Biochemist: The target is the CRISPR-associated endoribonuclease Cas2 from Gammaproteobacteria: MSQYIICYDISCAKRLRKAAKILQGVAIRVQKSVYLLVASERELKKCWQQLVSIVSDSEDLLTCYCVPAHSPLQMFGANVLQEGLFWSGLVEPIKANNMA

The starting antibody Fv is: VH: QVQLPESGPRLVKPSETLSLTCSVSGENISDHVVRGTWIRQHPGKGLEWIGNINLAGDTDYSPSLKTRLTISIDTSKNQFYLRLNSATAADTAVYYCARRAVEFDTRRFDDRPTEVWGQGTTVTVSS VL: DIVMTQSPLSLPVTPGEPASISCRSSQSLLNKYGKNFLDWYLQKPGQSPQLLIYLASNRLSGVPDRFSGSGSGTYFTLKISRVEAEDVGVYYCMQRLQSPRTFGQGTKVEIK

Computed backbone of the complex, before any changes:
Amino acid sequence: MSQYIICYDISCAKRLRKAAKILQGVAIRVQKSVYLLVASERELKKCWQQLVSIVSDSEDLLTCYCVPAHSPLQMFGANVLQEGLFWSGLVEPIKANNMA
Amino acid sequence: QVQLPESGPRLVKPSETLSLTCSVSGENISDHVVRGTWIRQHPGKGLEWIGNINLAGDTDYSPSLKTRLTISIDTSKNQFYLRLNSATAADTAVYYCARRAVEFDTRRFDDRPTEVWGQGTTVTVSS
Amino acid sequence: DIVMTQSPLSLPVTPGEPASISCRSSQSLLNKYGKNFLDWYLQKPGQSPQLLIYLASNRLSGVPDRFSGSGSGTYFTLKISRVEAEDVGVYYCMQRLQSPRTFGQGTKVEIK
């Protein structure tokens, strides 16, 4: 399991909703158009292929950052991440049901 | 060694449907393929884009063919398809399928596409 | 539709000498992130087309470094620094900024 930040800039409302729907099923929304994905490399590749398939390669931007273990995280304002992600830098599963 | 052989009838009568299959071998299109594409080349002429399809089945068609054109995909058979209704002599061409894929490496981001074309199949529309 | 115009349409060359093909689009091919959605293809005799250059200037893996692409906006150039016999065929530019994707007419490169 590794941690990834997936960001996008999607100009079409229909494609934006499709991207959000894909990511809401597997990742936690950190802020608008930014998701934290805790996944195996295989799970990431599957998610990435779904996203790349729906976005426009000429109009949209889709970016993935690998977050190494023990990387510091700073946040200002409202905090939507569970405390375990702040404290350890260890990857812990985030279930979609816990986001509500 | 990904290959994309095109198949279907090589002779089509006017007013009938031109139907072609692109069979993908050497990879699973669900795992790697981002977009399938159909292109044609009329005798002695250049290339003409027909349309695209993604894994979700969303299509984008050339406006000149849109009213007669259906592109579809079957991931369980590893195939995508071209159907062009009401064929005329103007549809006589070599038809190519192609696919563009993106290889994702978590240790480095590779923005290099891979693109594979079929060998092409000649379709003649004649009475 | 974006019209793609190639020049010249026929280019006889002597092996070892440079060659240059131009491609002009009816609209800018530059997207909002500063990338030019222009690709170059080669169709060798009896073969299907193959991608050489993507996004105006990026050589695909395995394409010899004698091929180079340049240009931006509405005007693009493919250069071959030293033409070899295996470089004969028809070269196409293609835009994929907007639908429908459109090709230039092709430039036939052949040995004098």

Where does it sit?

Structural biologist: Across a helical face bearing Glu41, Lys45, Trp48 and Val52, an acidic loop from Asp57 to Asp60, and strands carrying Asp9 and Cys64. Antibody residues are marked HC or LC and numbered sequentially along each chain; unmarked residues are the target's. All structures and binding outcomes here are computed, not measured.

Biochemist: The first candidate changes HC arginine 35 to asparagine, HC threonine 106 to proline and LC arginine 96 to lysine. Both arginines pair with Asp57, and the threonine hydrogen-bonds to Glu41. What happens?

Structural biologist: Predicted binding is reduced. The proline rests against Glu41 and Leu44, but both salt bridges disappear, probably leaving Asp57 poorly compensated.

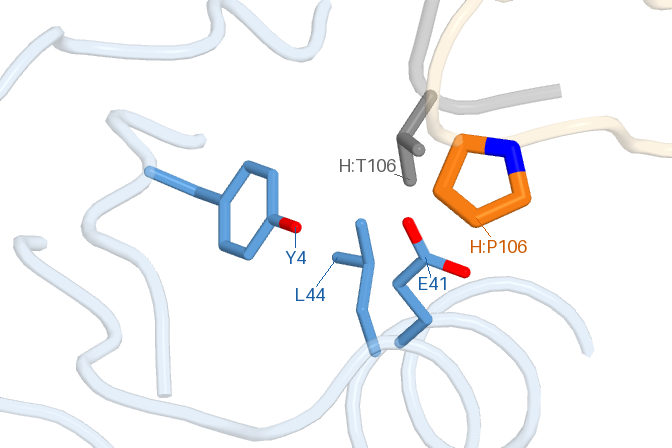
HC threonine 106 to proline near Glu41 and Leu44, with the old side chain gray, the new orange and target residues blue. In every panel, a dashed line is a polar contact in that particular model; the text counts only contacts that most of the models share.

Biochemist: What about HC valine 102 to threonine, HC phenylalanine 109 to leucine and LC tyrosine 33 to leucine? The valine grazes Trp48 and Val52, the phenylalanine lies against Cys64 and Tyr65, and the tyrosine hydrogen-bonds to Asp9 while covering Asp60 and Leu61.

Structural biologist: That scores far below the parent. No reliable pose emerges, so contacts cannot explain it.

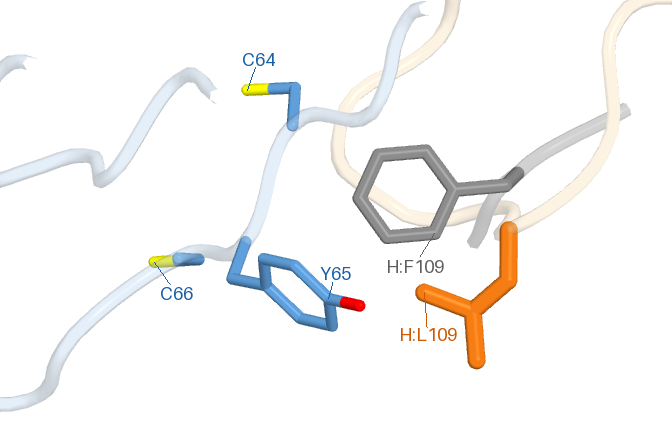
HC phenylalanine 109 to leucine, with Cys64, Tyr65 and Cys66.

Biochemist: And LC tyrosine 33 to tryptophan with HC phenylalanine 104 to tyrosine, in CDR-H3 against Leu44, Trp48 and Cys64?

Structural biologist: Predicted binding is weaker. Both rings still pack, but the Asp9 hydrogen bond goes, as does one from the HC Leu55 backbone to Ser53. Larger rings may shift the fit.

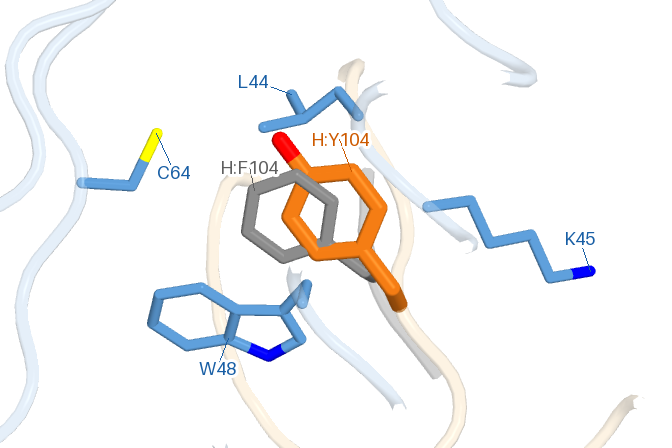
HC phenylalanine 104 to tyrosine among Leu44, Lys45, Trp48 and Cys64.

Biochemist: Take LC tyrosine 33 to phenylalanine, LC arginine 96 to proline and LC phenylalanine 37 to methionine. That last ring lies on Asp57 and Ser58.

Structural biologist: It scores below the parent. Methionine preserves the packing, but proline cannot pair with Asp57, and hydrogen bonds to Asp9, Ser53 and Ser58 vanish. Together, those polar losses plausibly account for it.

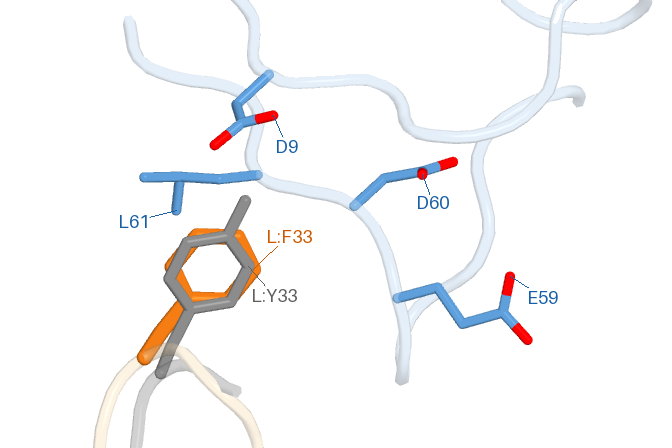
LC tyrosine 33 to phenylalanine beside Asp9, Glu59, Asp60 and Leu61.

Biochemist: HC threonine 106 to phenylalanine, at Glu41, with LC phenylalanine 37 to proline, at the acidic loop?

Structural biologist: Predicted binding is greatly reduced, and the placement is uncertain. Proline might distort the end of CDR-L1, or the new ring might crowd the helix.

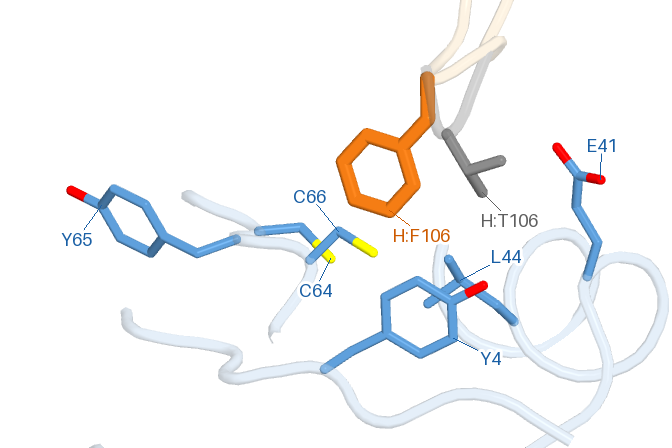
HC threonine 106 to phenylalanine near Glu41, Leu44 and Cys64.

Biochemist: Suppose HC threonine 106 goes to serine and HC phenylalanine 109 to valine, shrinking the partners of Glu41 and Cys64.

Structural biologist: Predicted binding is essentially unchanged. Neither replacement keeps a stable contact, while HC Phe104 gains Lys45. The original contacts seem dispensable here.

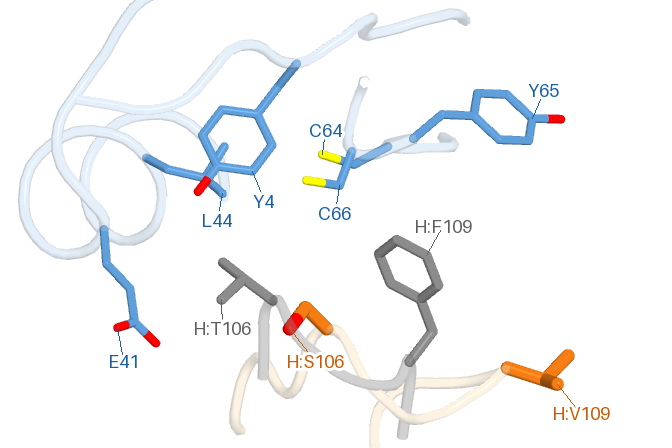
HC threonine 106 to serine and HC phenylalanine 109 to valine, near Glu41, Cys64 and Tyr65.

Biochemist: Next are HC alanine 56 to isoleucine, HC phenylalanine 104 to arginine and LC phenylalanine 37 to tyrosine. The alanine has no regular partner; the rings meet the helix and acidic loop, respectively.

Structural biologist: This candidate scores below the parent, without a trustworthy pose. Arginine may be ill-suited to the hydrophobic Leu44 and Trp48 patch, though that is conjecture.

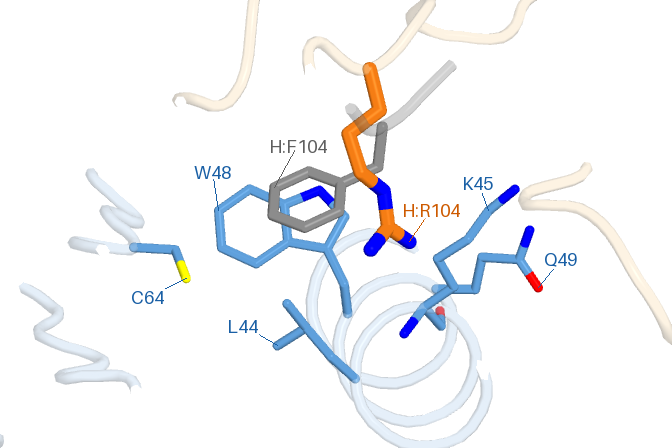
HC phenylalanine 104 to arginine, overlaid on the parent's pose beside Leu44, Lys45 and Trp48.

Biochemist: How about HC arginine 35 to glutamate and HC threonine 106 to valine, at the Asp57 salt bridge and Glu41 hydrogen bond?

Structural biologist: Predicted binding is improved, making this the parent. The glutamate has no lasting target contact, but valine packs against Glu41 and Lys45, and HC Asp58 pairs with Lys14. A nonpolar group may suit the carbon stems of those helix side chains, although neither mutation is isolated.

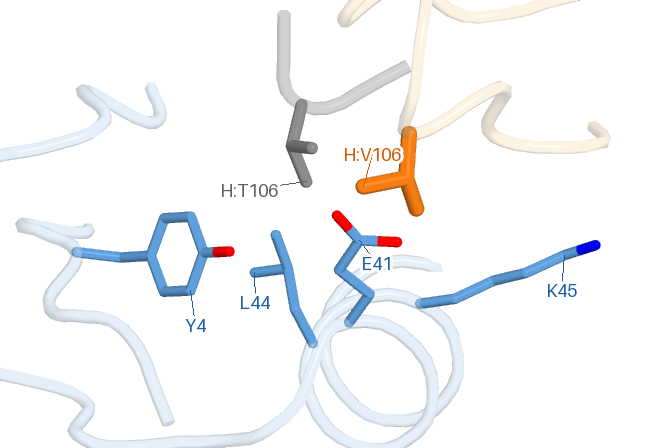
HC threonine 106 to valine beside Glu41, Leu44 and Lys45.

Biochemist: From there, consider HC valine 106 back to threonine, HC valine 34 to alanine and HC glutamate 103 to arginine. HC Val34 touches Val52 and Ser53; the glutamate pairs with Lys45.

Structural biologist: Weaker binding is predicted. The Glu41 hydrogen bond returns, but alanine scarcely reaches the target, the salt bridge breaks and HC Asp111 leaves Trp48. Lys45 probably disfavors another positive charge.

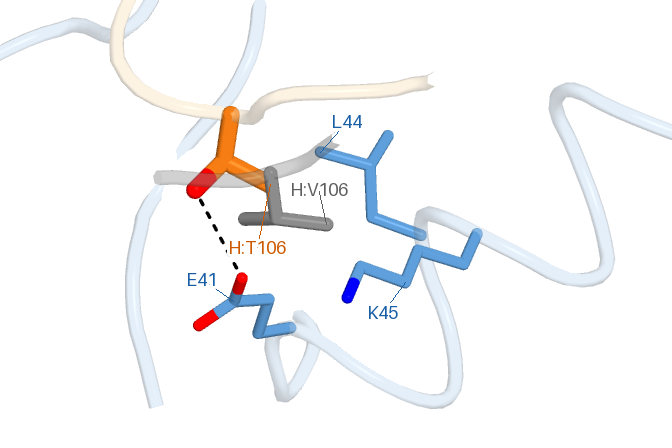
HC valine 106 to threonine, with Glu41, Leu44 and Lys45.

Biochemist: What of LC lysine 32 to isoleucine, LC phenylalanine 37 to serine and LC leucine 97 to phenylalanine? The lysine brushes Glu59, the ring covers Asp57 and Ser58, and the leucine skims Ser58.

Structural biologist: Predicted binding is much weaker. Isoleucine finds Leu61, but serine disengages, and CDR-L1 loses its hydrogen bonds to Ser58 and Asp9. Serine may be too small to support that arrangement.

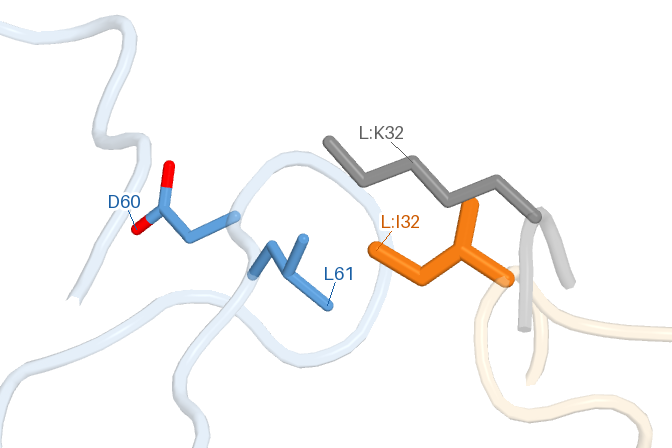
LC lysine 32 to isoleucine near Asp60 and Leu61, with the parent overlaid on the new pose.

Biochemist: And LC phenylalanine 37 to leucine with HC aspartate 111 to asparagine, where the aspartate hydrogen-bonds to Trp48?

Structural biologist: The pair scores below the parent. Asparagine keeps that bond, while leucine touches Ser58 but not Asp57. A neutral amide may be a poorer acceptor for the indole NH, but the cause is unclear.

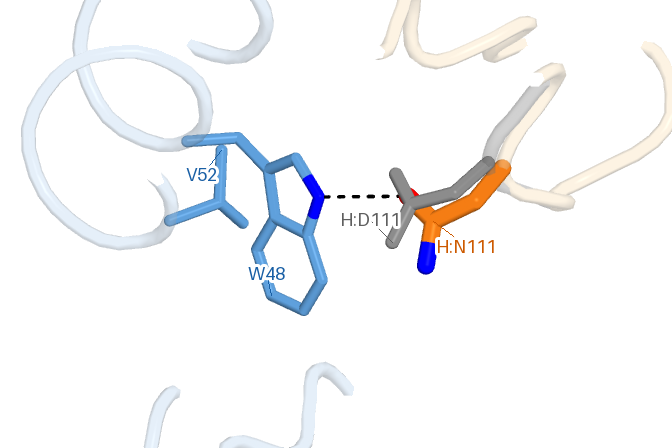
HC aspartate 111 to asparagine beside Trp48 and Val52.

Biochemist: Now HC aspartate 31 to asparagine, HC asparagine 54 to threonine and HC phenylalanine 104 to isoleucine. The first two lightly touch Gln49 and Ser53, respectively. The phenylalanine spans Leu44, Lys45 and Trp48, its backbone bonding to Gln49.

Structural biologist: Predicted binding is sharply reduced. Isoleucine loses Leu44 and the backbone bond, and threonine makes no consistent contact. A broad ring probably covers this patch better than a branched chain.

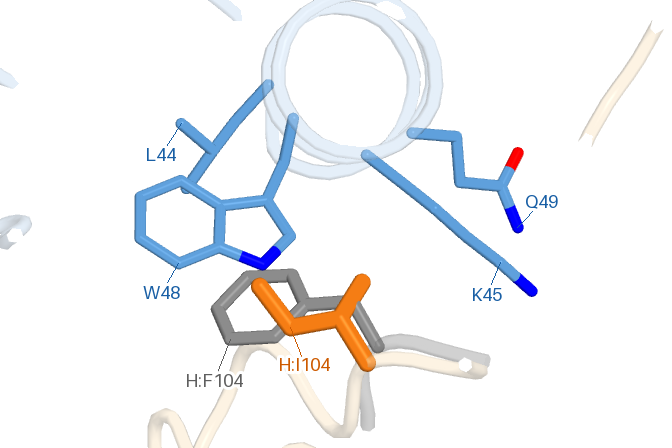
HC phenylalanine 104 to isoleucine among Leu44, Lys45, Trp48 and Gln49.

Biochemist: What about HC aspartate 58 to glycine, HC phenylalanine 109 to tyrosine and LC phenylalanine 37 to lysine? They currently meet Lys14, the strands around Cys64, and the acidic loop, respectively.

Structural biologist: The candidate scores far below the parent. Removing the Lys14 salt bridge could contribute, but no dependable pose is available to tell.

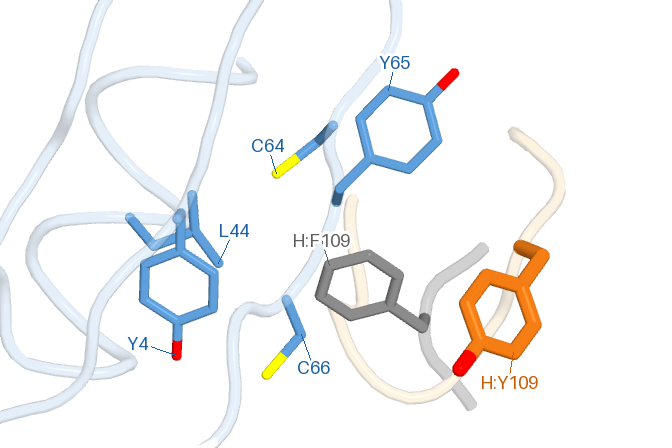
HC phenylalanine 109 to tyrosine, overlaid on the parent's pose near Tyr4, Cys64 and Tyr65.

Biochemist: HC valine 102 to phenylalanine, against Val52, with HC glutamate 103 to glutamine, opposite Lys45?

Structural biologist: Predicted binding is reduced. The ring merely grazes Asp57, the salt bridge goes, and HC Phe109 loses most of its strand packing. Extra bulk and lost charge may displace CDR-H3.

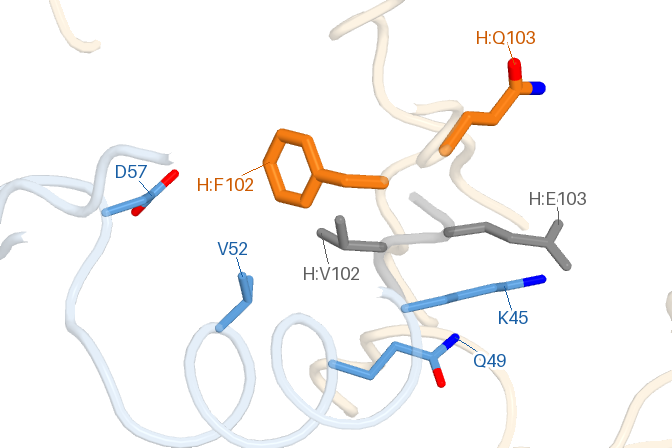
HC valine 102 to phenylalanine and HC glutamate 103 to glutamine, with Lys45, Val52 and Asp57.

Biochemist: Consider HC valine 34 to lysine, HC aspartate 110 to threonine and LC phenylalanine 37 to leucine. The valine sits on Val52 and Ser53, the aspartate has no firm contact, and the ring covers Asp57 and Ser58.

Structural biologist: This scores above the parent and replaces it. Lysine hydrogen-bonds to the backbones of Val52 and Val55 and pairs with Asp57. Leucine touches Asp57, while threonine remains unengaged. An amine suits carbonyls exposed at a helix end beside an acid, so lysine is a plausible contributor, though not tested alone.

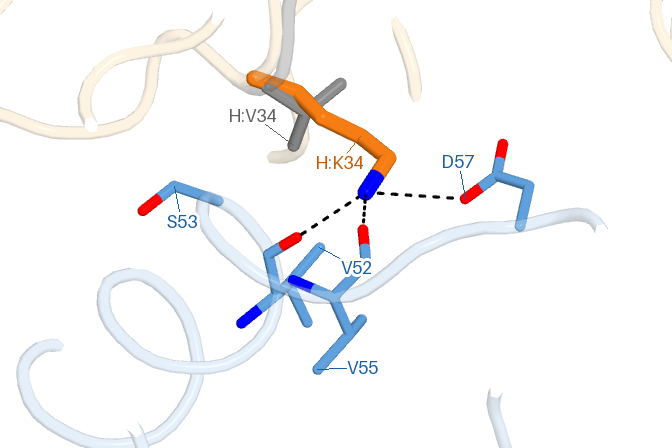
HC valine 34 to lysine beside Val52, Ser53, Val55 and Asp57.

Biochemist: And HC valine 33 to histidine, barely reaching Ser53, with LC tyrosine 33 to phenylalanine, at the Asp9 hydrogen bond?

Structural biologist: Predicted binding is about the same, so the parent stays. Histidine remains peripheral, and phenylalanine still packs against Asp9, Asp60 and Leu61. The ring apparently matters more than its hydroxyl.

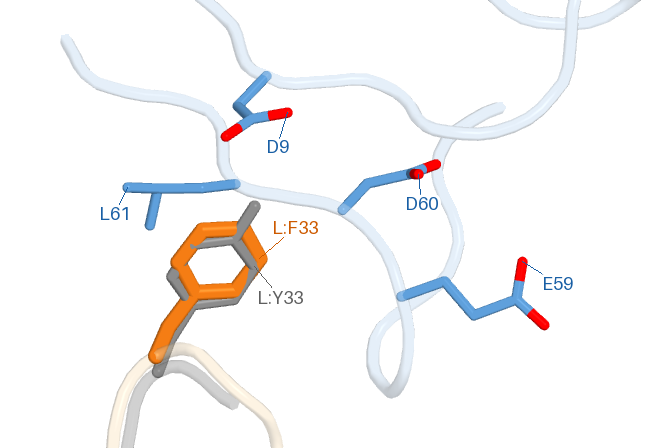
LC tyrosine 33 to phenylalanine near Asp9, Asp60 and Leu61.

Biochemist: Which design is best overall?

Structural biologist: The one carrying HC Lys34, HC Glu35, HC Val106, HC Thr110 and LC Leu37. It scores far above the start, with a moderately confident predicted interface. Its sequence is: VH: QVQLPESGPRLVKPSETLSLTCSVSGENISDHVKEGTWIRQHPGKGLEWIGNINLAGDTDYSPSLKTRLTISIDTSKNQFYLRLNSATAADTAVYYCARRAVEFDVRRFTDRPTEVWGQGTTVTVSS VL: DIVMTQSPLSLPVTPGEPASISCRSSQSLLNKYGKNLLDWYLQKPGQSPQLLIYLASNRLSGVPDRFSGSGSGTYFTLKISRVEAEDVGVYYCMQRLQSPRTFGQGTKVEIK

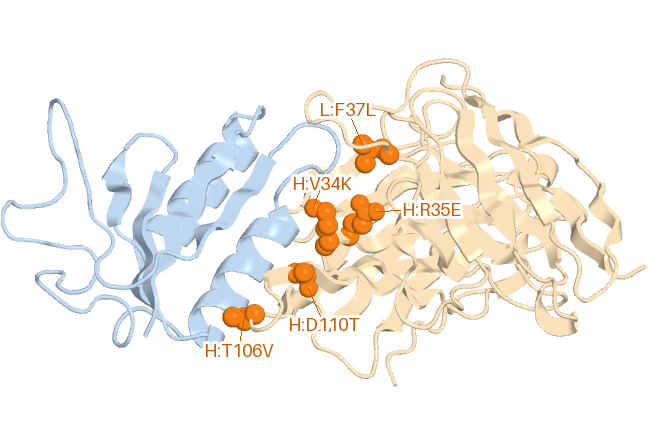
The final complex, with the target pale blue, the antibody pale orange and mutated side chains as orange spheres.

Biochemist: So what does this target want?

Structural biologist: On the helix, the predictions favor HC Phe104 over Leu44 and Trp48, flanked by compact nonpolar HC Val102 and HC Val106. They favor acids at HC 58, HC 103 and HC 111, facing Lys14, Lys45 and Trp48. Around Asp57, they favor HC Lys34, LC Arg96 and a sizeable hydrophobic residue at LC 37, with tyrosine or phenylalanine at LC 33 covering Leu61.

They argue against replacing HC Phe104, removing those acids, stripping Asp57 of positive partners, or putting serine, proline or lysine at LC 37. Since the mutations come in groups, each single-position preference remains an inference.